Shaping a minibinder against PBS lyase

This site on PBS lyase, from Streptomycetaceae, poses a problem of mixed chemistry. Tryptophan, methionine and proline lie among arginines, serines and stretches of loop. A binder has to cover nonpolar surface while leaving the neighbouring charged and polar groups either a partner or access to water.

The target sequence, which may be one domain of the protein, is: MGTVLGGMRNVRWHELQHAYGSASQVPGMLSRVAWGDGPTAGDALDELARWIGAPAVFDATVAAVPFLWELAGTETVKDRAGVLDLLTTILAAGHAEHPEWTRAAHEAVAEGRPTAVRLAVGTSSPPHTDPVREAAARLLTALDGHGCPACPAPKG

The starting design, a minibinder of 89 residues, is: SMSLEEILDAARELAQRIEDPEMSDWALDWVDFASEQLAKLRRRGASPKELEAYKEFAQDMLEVIGQFLEDEEDKRIAEELLEEVEKVN

Folding the sequences together gives this model.
């Protein structure tokens, strides 16, 4: 396979929820992040943040996180720093009535820690001028300090 | 067999037939975006790997648009378009 977002067809988006109802629009926004120029990707990430990450997470959030990690690791994506910042936002959010969605979303963010480590060490630019490195470092700091009532203490 | 451009034209017609007007607008925006990306690939010349990536993107879009369709004949047409994408060289 090897294509970004190749697994979206395996998710039944119309059965999932976000802040404004059905999550049917999430795949289109993910596609804009994957294929769009910088402004297009940024606008799509702003919309996704409102729908699945701020202030609340949903089951659509849980489904979207693996795709956000794929995008963060894909060099052709124009706004990878924005993708990493959305993941950080999701880690800070929750849903009081659905701790299972909160826990699953936070666990899904945590599963991408190796990708965040690889991005934080970066080799192509000085650290202070590489927004992807800086965003990955912020996310790692958030993962290291993460504690919430829905999430039991992480293993190891 | 259909070209990718013809497949996207048919996908646009399916998106127009989605009963929920908000979902129809989102699907149309998605198809328009896909058409813009195809035009970019045509202008610069897609490698075989880039073409295969675009075909998988188009199939994922059609699968998701198919979930919005309520008419059974429209769902069948979406499935036929998925098969047509596979045939594109």
């Amino acid at each position: 396979m090897g294509t970004v977002l190749g697994g979206m067809r395996n998710v039944r988006w119309h059965e999932l929820q976000h802040a404004y109802g059905s999550a049917s629009q999430v795949p289109g926004m993910l596609s804009r992040v994957a294929w769009g120029d910088g402004p297009t990707a940024g606008d799509a990430l702003d919309e996704l943040a409102r729908w699945i990450g701020a202030p609340a997470v949903f089951d659509a959030t849980v489904a979207a996180v693996p795709f956000l990690w794929e995008l963060a690791g894909t060099e052709t994506v124009k706004d990878r720093a924005g993708v990493l910042d959305l993941l950080t936002t999701i880690l800070a959010a929750g849903h009081a009535e659905h701790p299972e969605w909160t826990r699953a979303a936070h666990e899904a963010v945590a599963e991408g820690r190796p990708t965040a480590v690889r991005l934080a060490v970066g080799t192509s630019s000085p650290p202070h001028t590489d927004p992807v490195r800086e965003a990955a470092a912020r996310l790692l700091t958030a993962l290291d300090g993460h504690g919430c009532p829905a999430c039991p203490a992480p293993k190891g | 067999s259909m070209s990718l451009e013809e497949i996207l034209d048919a996908a646009r017609e399916l998106a127009q037939r989605i009963e929920d007007p908000e979902m129809s607008d989102w699907a149309l925006d998605w198809v328009d975006f896909a058409s813009e990306q195809l035009a970019k690939l045509r202008r610069r010349g897609a490698s075989p790997k880039e073409l295969e990536a675009y075909k998988e993107f188009a199939q994922d879009m059609l699968e998701v648009i198919g979930q919005f369709l309520e008419d059974e004949e429209d769902k069948r047409i979406a499935e036929e378009l998925l098969e047509e994408v596979e045939k594109v060289n």

Every structure and effect on binding here is a prediction model's presumably reasonable guess, and none has been measured.

The binder meets the target with its second and third helices. Each variant is made from the best design so far, called the template, and is compared with it.

The first variant carries F33→M, on helix 2, and its predicted binding is greatly reduced. In the template, the phenylalanine lies against target R32, W35 and G36. With methionine there, the binder can no longer be placed on the target with confidence. Methionine is also hydrophobic, so the loss suggests that this patch needs the broad, rigid face of a ring.

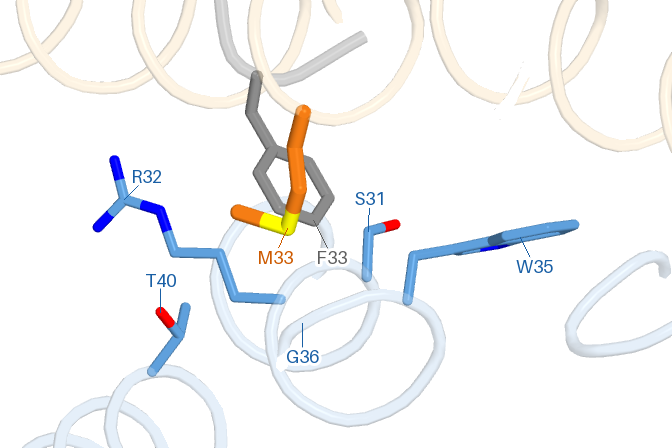
F33→M is shown with the old side chain in gray, the new one in orange, and target S31, R32, W35, G36 and T40 in blue. Dashes in these pictures mark polar contacts in a single prediction; a bond that most other predictions lack is treated as absent in the text.

With D25→L and F68→Y together, the modelled interaction gets stronger. Binder position 25, on helix 2, has no consistent contact before or after. On helix 3, F68 rests against target S24, and tyrosine, which adds a hydroxyl to the ring, forms a hydrogen bond to that residue's backbone. Elsewhere, binder W30 reaches target M8, binder A53 meets target W35, and binder Q67 bonds to the backbone of target R9. The tyrosine's bond is a plausible cause, although neither substitution is tested alone. Both enter the template.

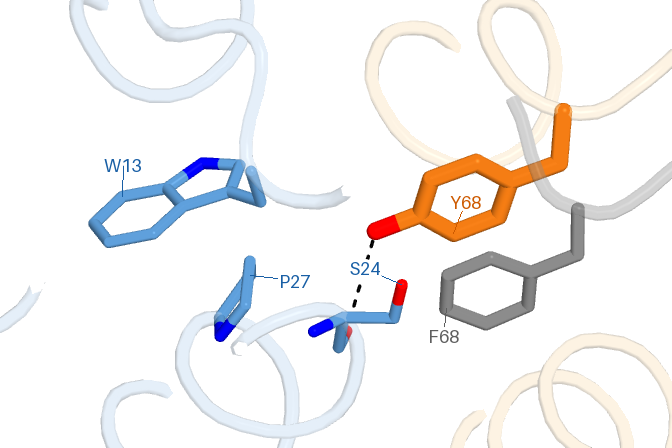
F68→Y is shown beside target W13, S24 and P27.

Pairing W30→N with D60→Q is predicted to be strongly deleterious. W30, on helix 2, spreads over target M8, P27, G28 and S31 and hydrogen-bonds to that serine, whereas D60, on helix 3, only grazes target L5 and G6. The variant has no reliable bound arrangement. Removing the large indole ring seems the likelier cause, but the pair cannot show how the effect is shared.

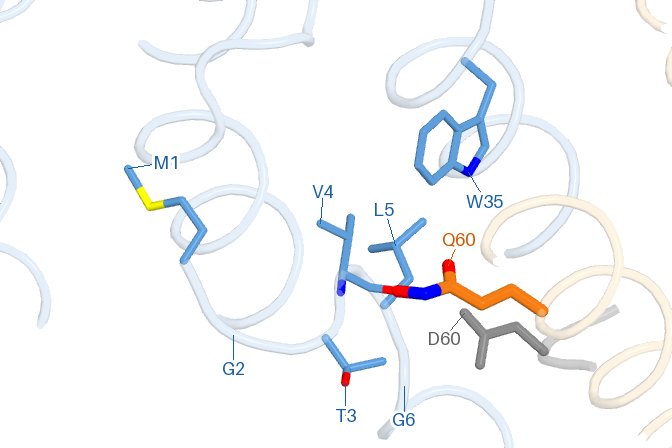
D60→Q is shown with the target stretch from M1 to G6 and target W35.

The substitution V64→E, on helix 3, reduces predicted binding. Valine sits against the nonpolar side chains of target M8 and P27, while glutamate merely brushes target S24, Q25, P27 and G28. The binder shifts, and despite some new contacts elsewhere, its W30 loses both target M8 and the hydrogen bond to target S31. Burying a charge is costly, so the shift may be a way of keeping the carboxylate out of a nonpolar spot.

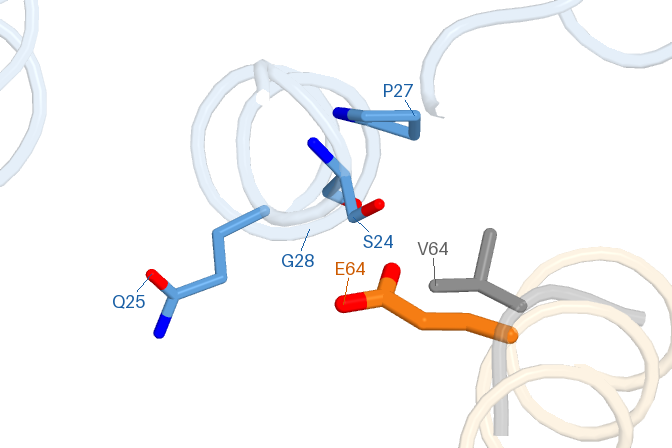
V64→E is shown near target S24, Q25, P27 and G28, with the old binder laid onto the new pose.

When M23→K and Y54→N are combined, the modelled interaction gets weaker. On helix 2, methionine touches target S24, and the lysine lies against target H14 instead. On helix 3, tyrosine leans on target W35, and the smaller asparagine finds no lasting partner. New contacts with target L5, W35 and T40 from other binder residues evidently do not compensate. Either the lost ring or the added charge could be responsible.

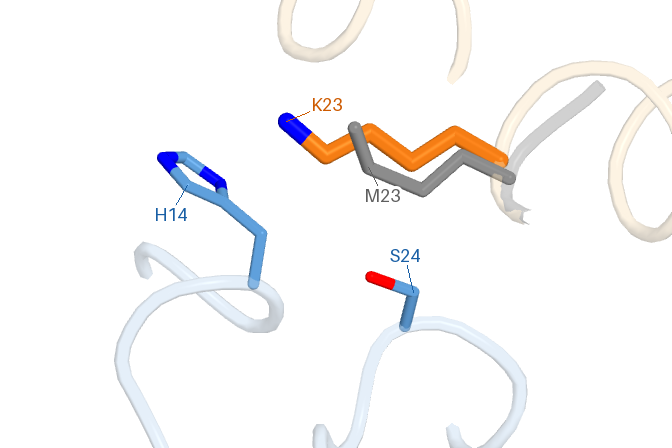
M23→K is shown with target H14 and S24.

Q67→R, on helix 3, is predicted to be deleterious. Glutamine lies against target R9 and hydrogen-bonds to its backbone. Arginine keeps these contacts and also bonds to the backbone of target V11. Meanwhile binder D60 gains a salt bridge to target R9, and binder V64 loses target M8. The contacts do not clearly explain the result, a reminder that extra polar bonds need not make a better interface.

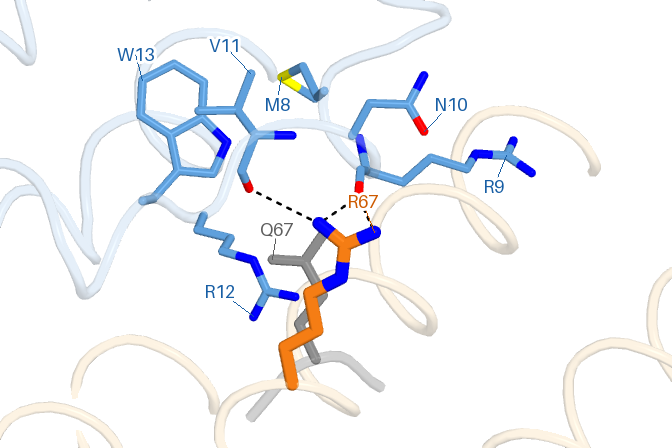
Q67→R is shown along the target segment from M8 to W13.

With W30→E, predicted binding is sharply reduced. Tryptophan covers target M8, P27, G28 and S31, and with glutamate no trustworthy complex emerges. Glycine has no side chain, so target G28 probably lets a flat ring lie close against the helix. A small polar or charged group cannot cover that surface, which also fits the earlier variant containing W30→N.

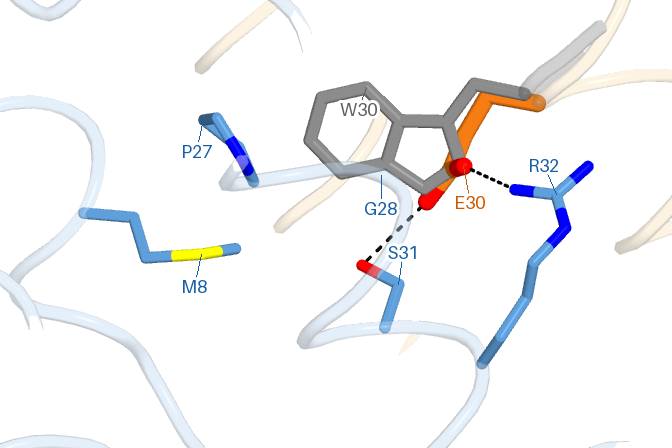
W30→E is shown against target M8, P27, G28, S31 and R32.

The variant with L28→Q, on helix 2, has improved predicted binding. Neither leucine nor glutamine makes a persistent contact with the target. Elsewhere, binder F57 now touches target S31, and binder D60 settles against target G6. The effect is presumably indirect, perhaps a small adjustment in how the helices sit, but the contacts do not establish a mechanism. Q28 is carried forward in the template.

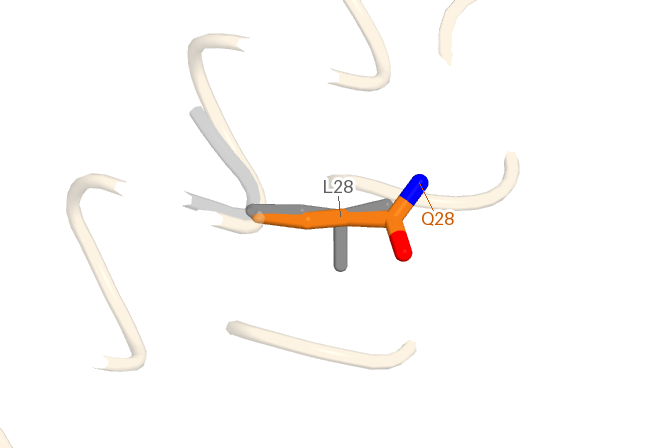
L28→Q is shown with no target residue close enough to be drawn.

D29→N, on helix 2, makes the modelled interaction much weaker. Aspartate forms a salt bridge with target R32, while asparagine hardly reaches that arginine. The two side chains are nearly the same in size and shape, so this is a fairly clean test of charge. It suggests that the negative charge is what matters here.

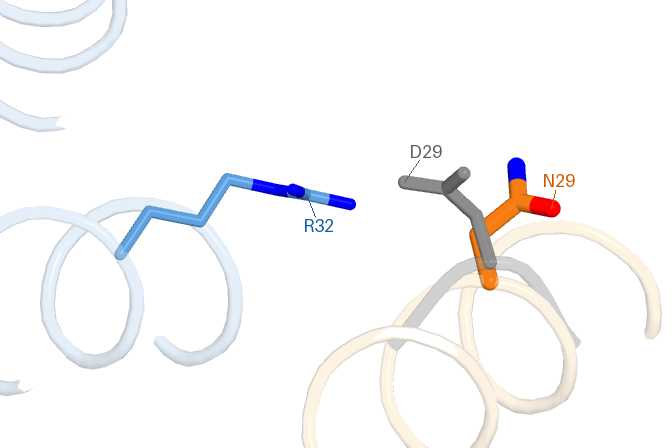
D29→N is shown next to target R32.

For F57→W together with E63→Y, both on helix 3, predicted binding is greatly reduced. Tryptophan keeps the phenylalanine's contacts with target S31 and W35 and adds a hydrogen bond to the serine. Tyrosine still lies against target R9 but cannot form the glutamate's salt bridge. Binder W30 also loses target M8, and binder Q67 trades its bond to the backbone of target R9 for one to target H14. Crowding by the larger ring, loss of the charge pair, or both could account for the drop.

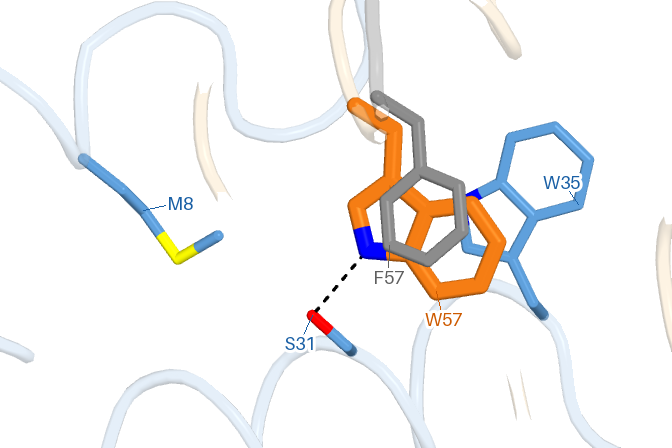
F57→W is shown among target M8, S31 and W35.

Shortening a side chain with Q67→N weakens the modelled interaction. Both amides hydrogen-bond to the backbone of target R9, and the visible difference is that binder D60 loses its contact with target G6. Keeping the bond with a shorter reach may displace helix 3 a little, though the evidence is thin. Glutamine fares better here than either asparagine or arginine.

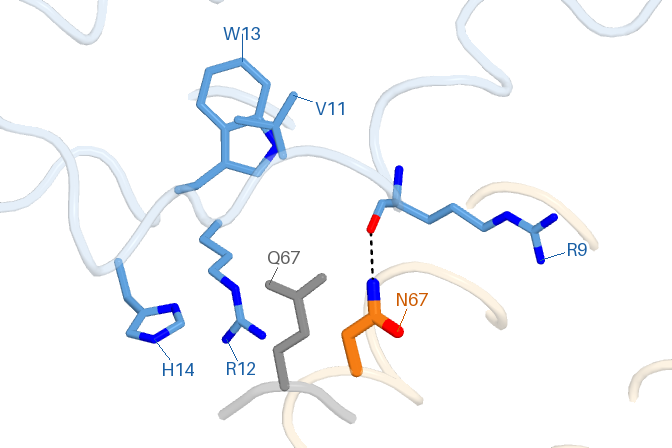
Q67→N is shown with target R9, V11, R12, W13 and H14.

The combination of M2→L and W30→Y is predicted to be deleterious. Binder position 2 lies in a loop and has no stable contact in either form. Tyrosine at 30 preserves the contacts with target P27, G28 and S31, including the hydrogen bond, but misses target M8. Binder E63 loses its salt bridge to target R9, and binder Q67 moves its backbone bond from target R9 to V11. The loss is milder than with glutamate at 30, as expected if a smaller ring does part of tryptophan's job, although M2→L may contribute too.

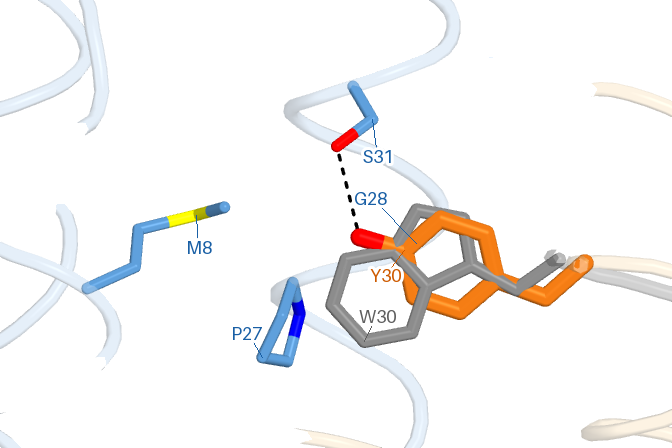
W30→Y is shown over target M8, P27, G28 and S31.

With F33→N, the modelled interaction gets far weaker. In this template the phenylalanine contacts target S31, R32, W35 and G36, and with asparagine the binder's placement becomes uncertain. A small polar side chain and the flexible, nonpolar methionine have now given the same outcome, which supports the inference that the ring's shape matters.

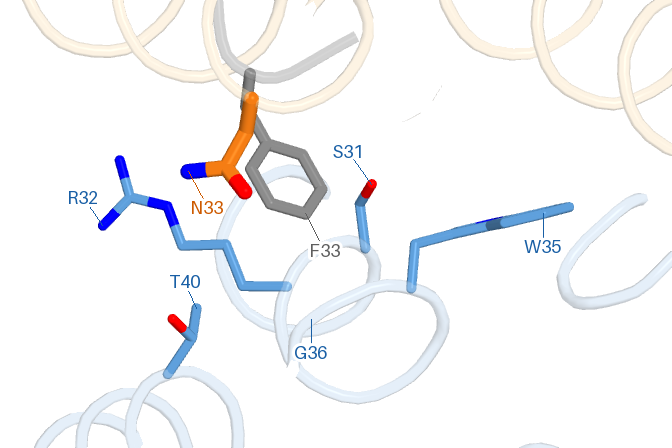
F33→N is shown with target S31, R32, W35, G36 and T40.

W26→D, on helix 2, is predicted to be beneficial. Tryptophan lies against target Q25 and W51. Aspartate gives up target W51, keeps target Q25, and both touches and hydrogen-bonds to target S24. A short hydrogen-bond acceptor probably suits this polar serine and glutamine patch better than a bulky ring does, so the value of a tryptophan depends on what it faces. D26 joins the template.

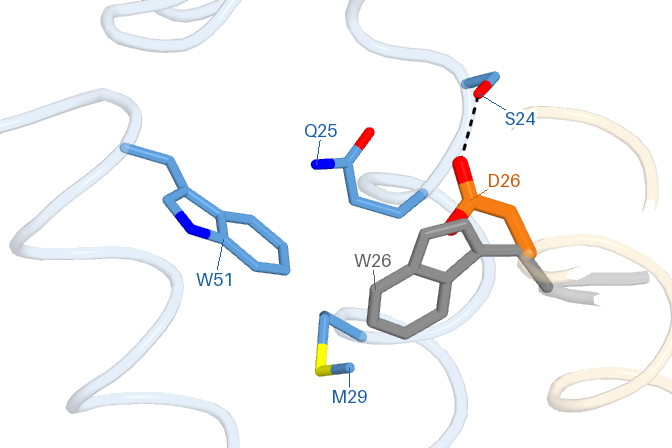
W26→D is shown near target S24, Q25, M29 and W51.

Y54→F leaves predicted binding essentially unchanged. Either ring rests on target W35, which suggests that the tyrosine hydroxyl adds little. The template keeps Y54.

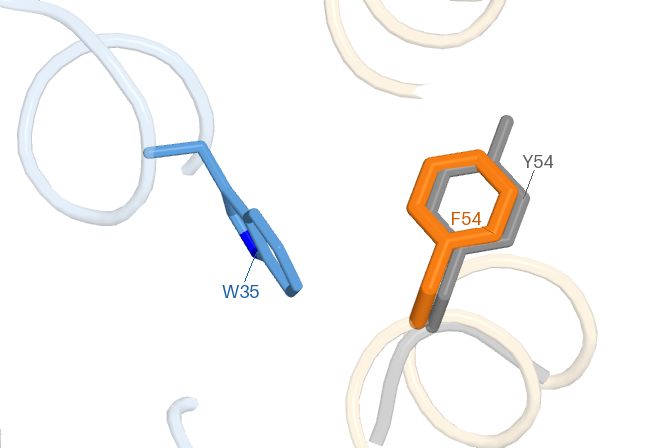
Y54→F is shown beside target W35.

Combining Y54→F with F57→N makes the modelled interaction much weaker. Asparagine at 57 still touches target W35 and forms hydrogen bonds to it and to target S31, but the ring at binder position 54 loses its hold on that tryptophan. Since Y54→F alone is predicted to be neutral, the loss points to F57→N, at least in this pairing. Hydrogen bonds that water could also supply are probably a poor exchange for aromatic packing.

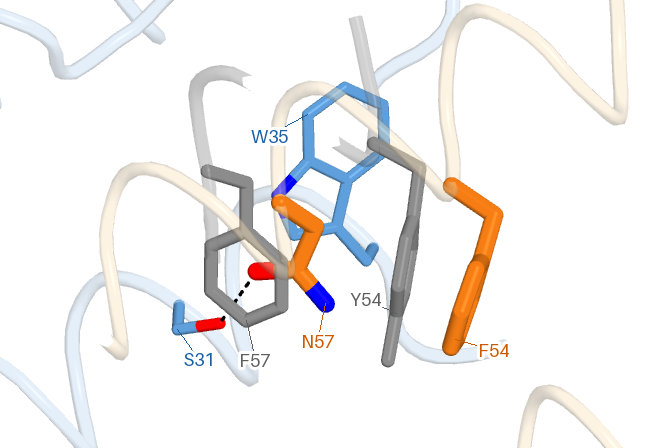
F57→N and Y54→F are shown with target S31 and W35.

The pair E56→Q and D60→N, on helix 3, is predicted to be about neutral. Glutamine keeps the glutamate's hydrogen bond to target T3. Asparagine gives up the aspartate's contact with target G6 and salt bridge to target R9, and instead bonds to the backbone of target L5 and touches target M8. Binder D26 gains a bond to the backbone of target Q25, while binder F57 loses target S31. Gains and losses appear to cancel, and the template stays as it is.

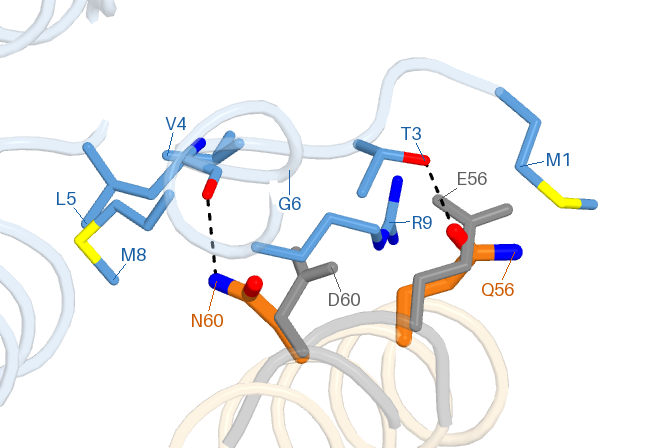
D60→N and E56→Q are shown with target T3, L5, G6, M8 and R9.

The best design of the series carries D25→L, W26→D, L28→Q and F68→Y. Its predicted binding is greatly improved over the start, and its interface is modelled with confidence.

Its sequence is: SMSLEEILDAARELAQRIEDPEMSLDAQDWVDFASEQLAKLRRRGASPKELEAYKEFAQDMLEVIGQYLEDEEDKRIAEELLEEVEKVN

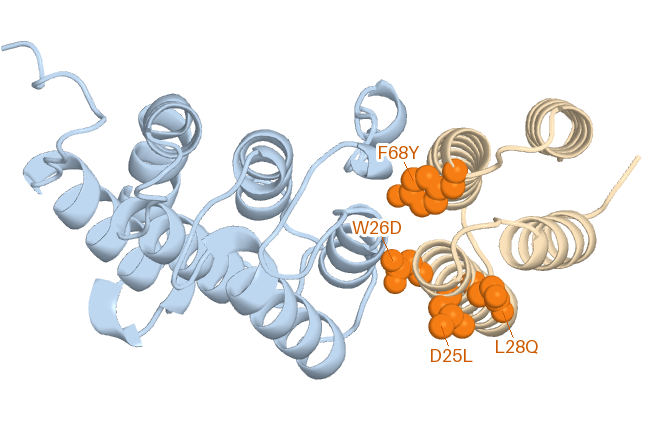
The whole final complex is shown with the target in pale blue, the binder in pale orange, and the side chains that differ from the start as orange spheres.

For this target, the predictions favor an aromatic centre with well-matched polar groups around it. The centre is carried by binder W30, over target M8, P27, G28 and S31, and by binder F33 and F57, against target S31 and W35. Either tyrosine or phenylalanine serves at binder position 54, and the small, nonpolar valine is preferred to glutamate at 64.

Around that centre, the predictions favor a negative charge at binder position 29 facing target R32, aspartate at 26 facing target S24, and glutamine at 67 reaching the backbone of target R9. Binder Y68, bonded to the backbone of target S24, and binder E63, paired with target R9, also look useful, though each is tested only alongside another substitution. Binder positions 56 and 60 accept neutral amides together, and glutamine is favored over leucine at 28 without a direct contact. The changes to avoid are replacing the central rings with flexible or small polar side chains, putting a carboxylate at 64, and removing the charge at 29.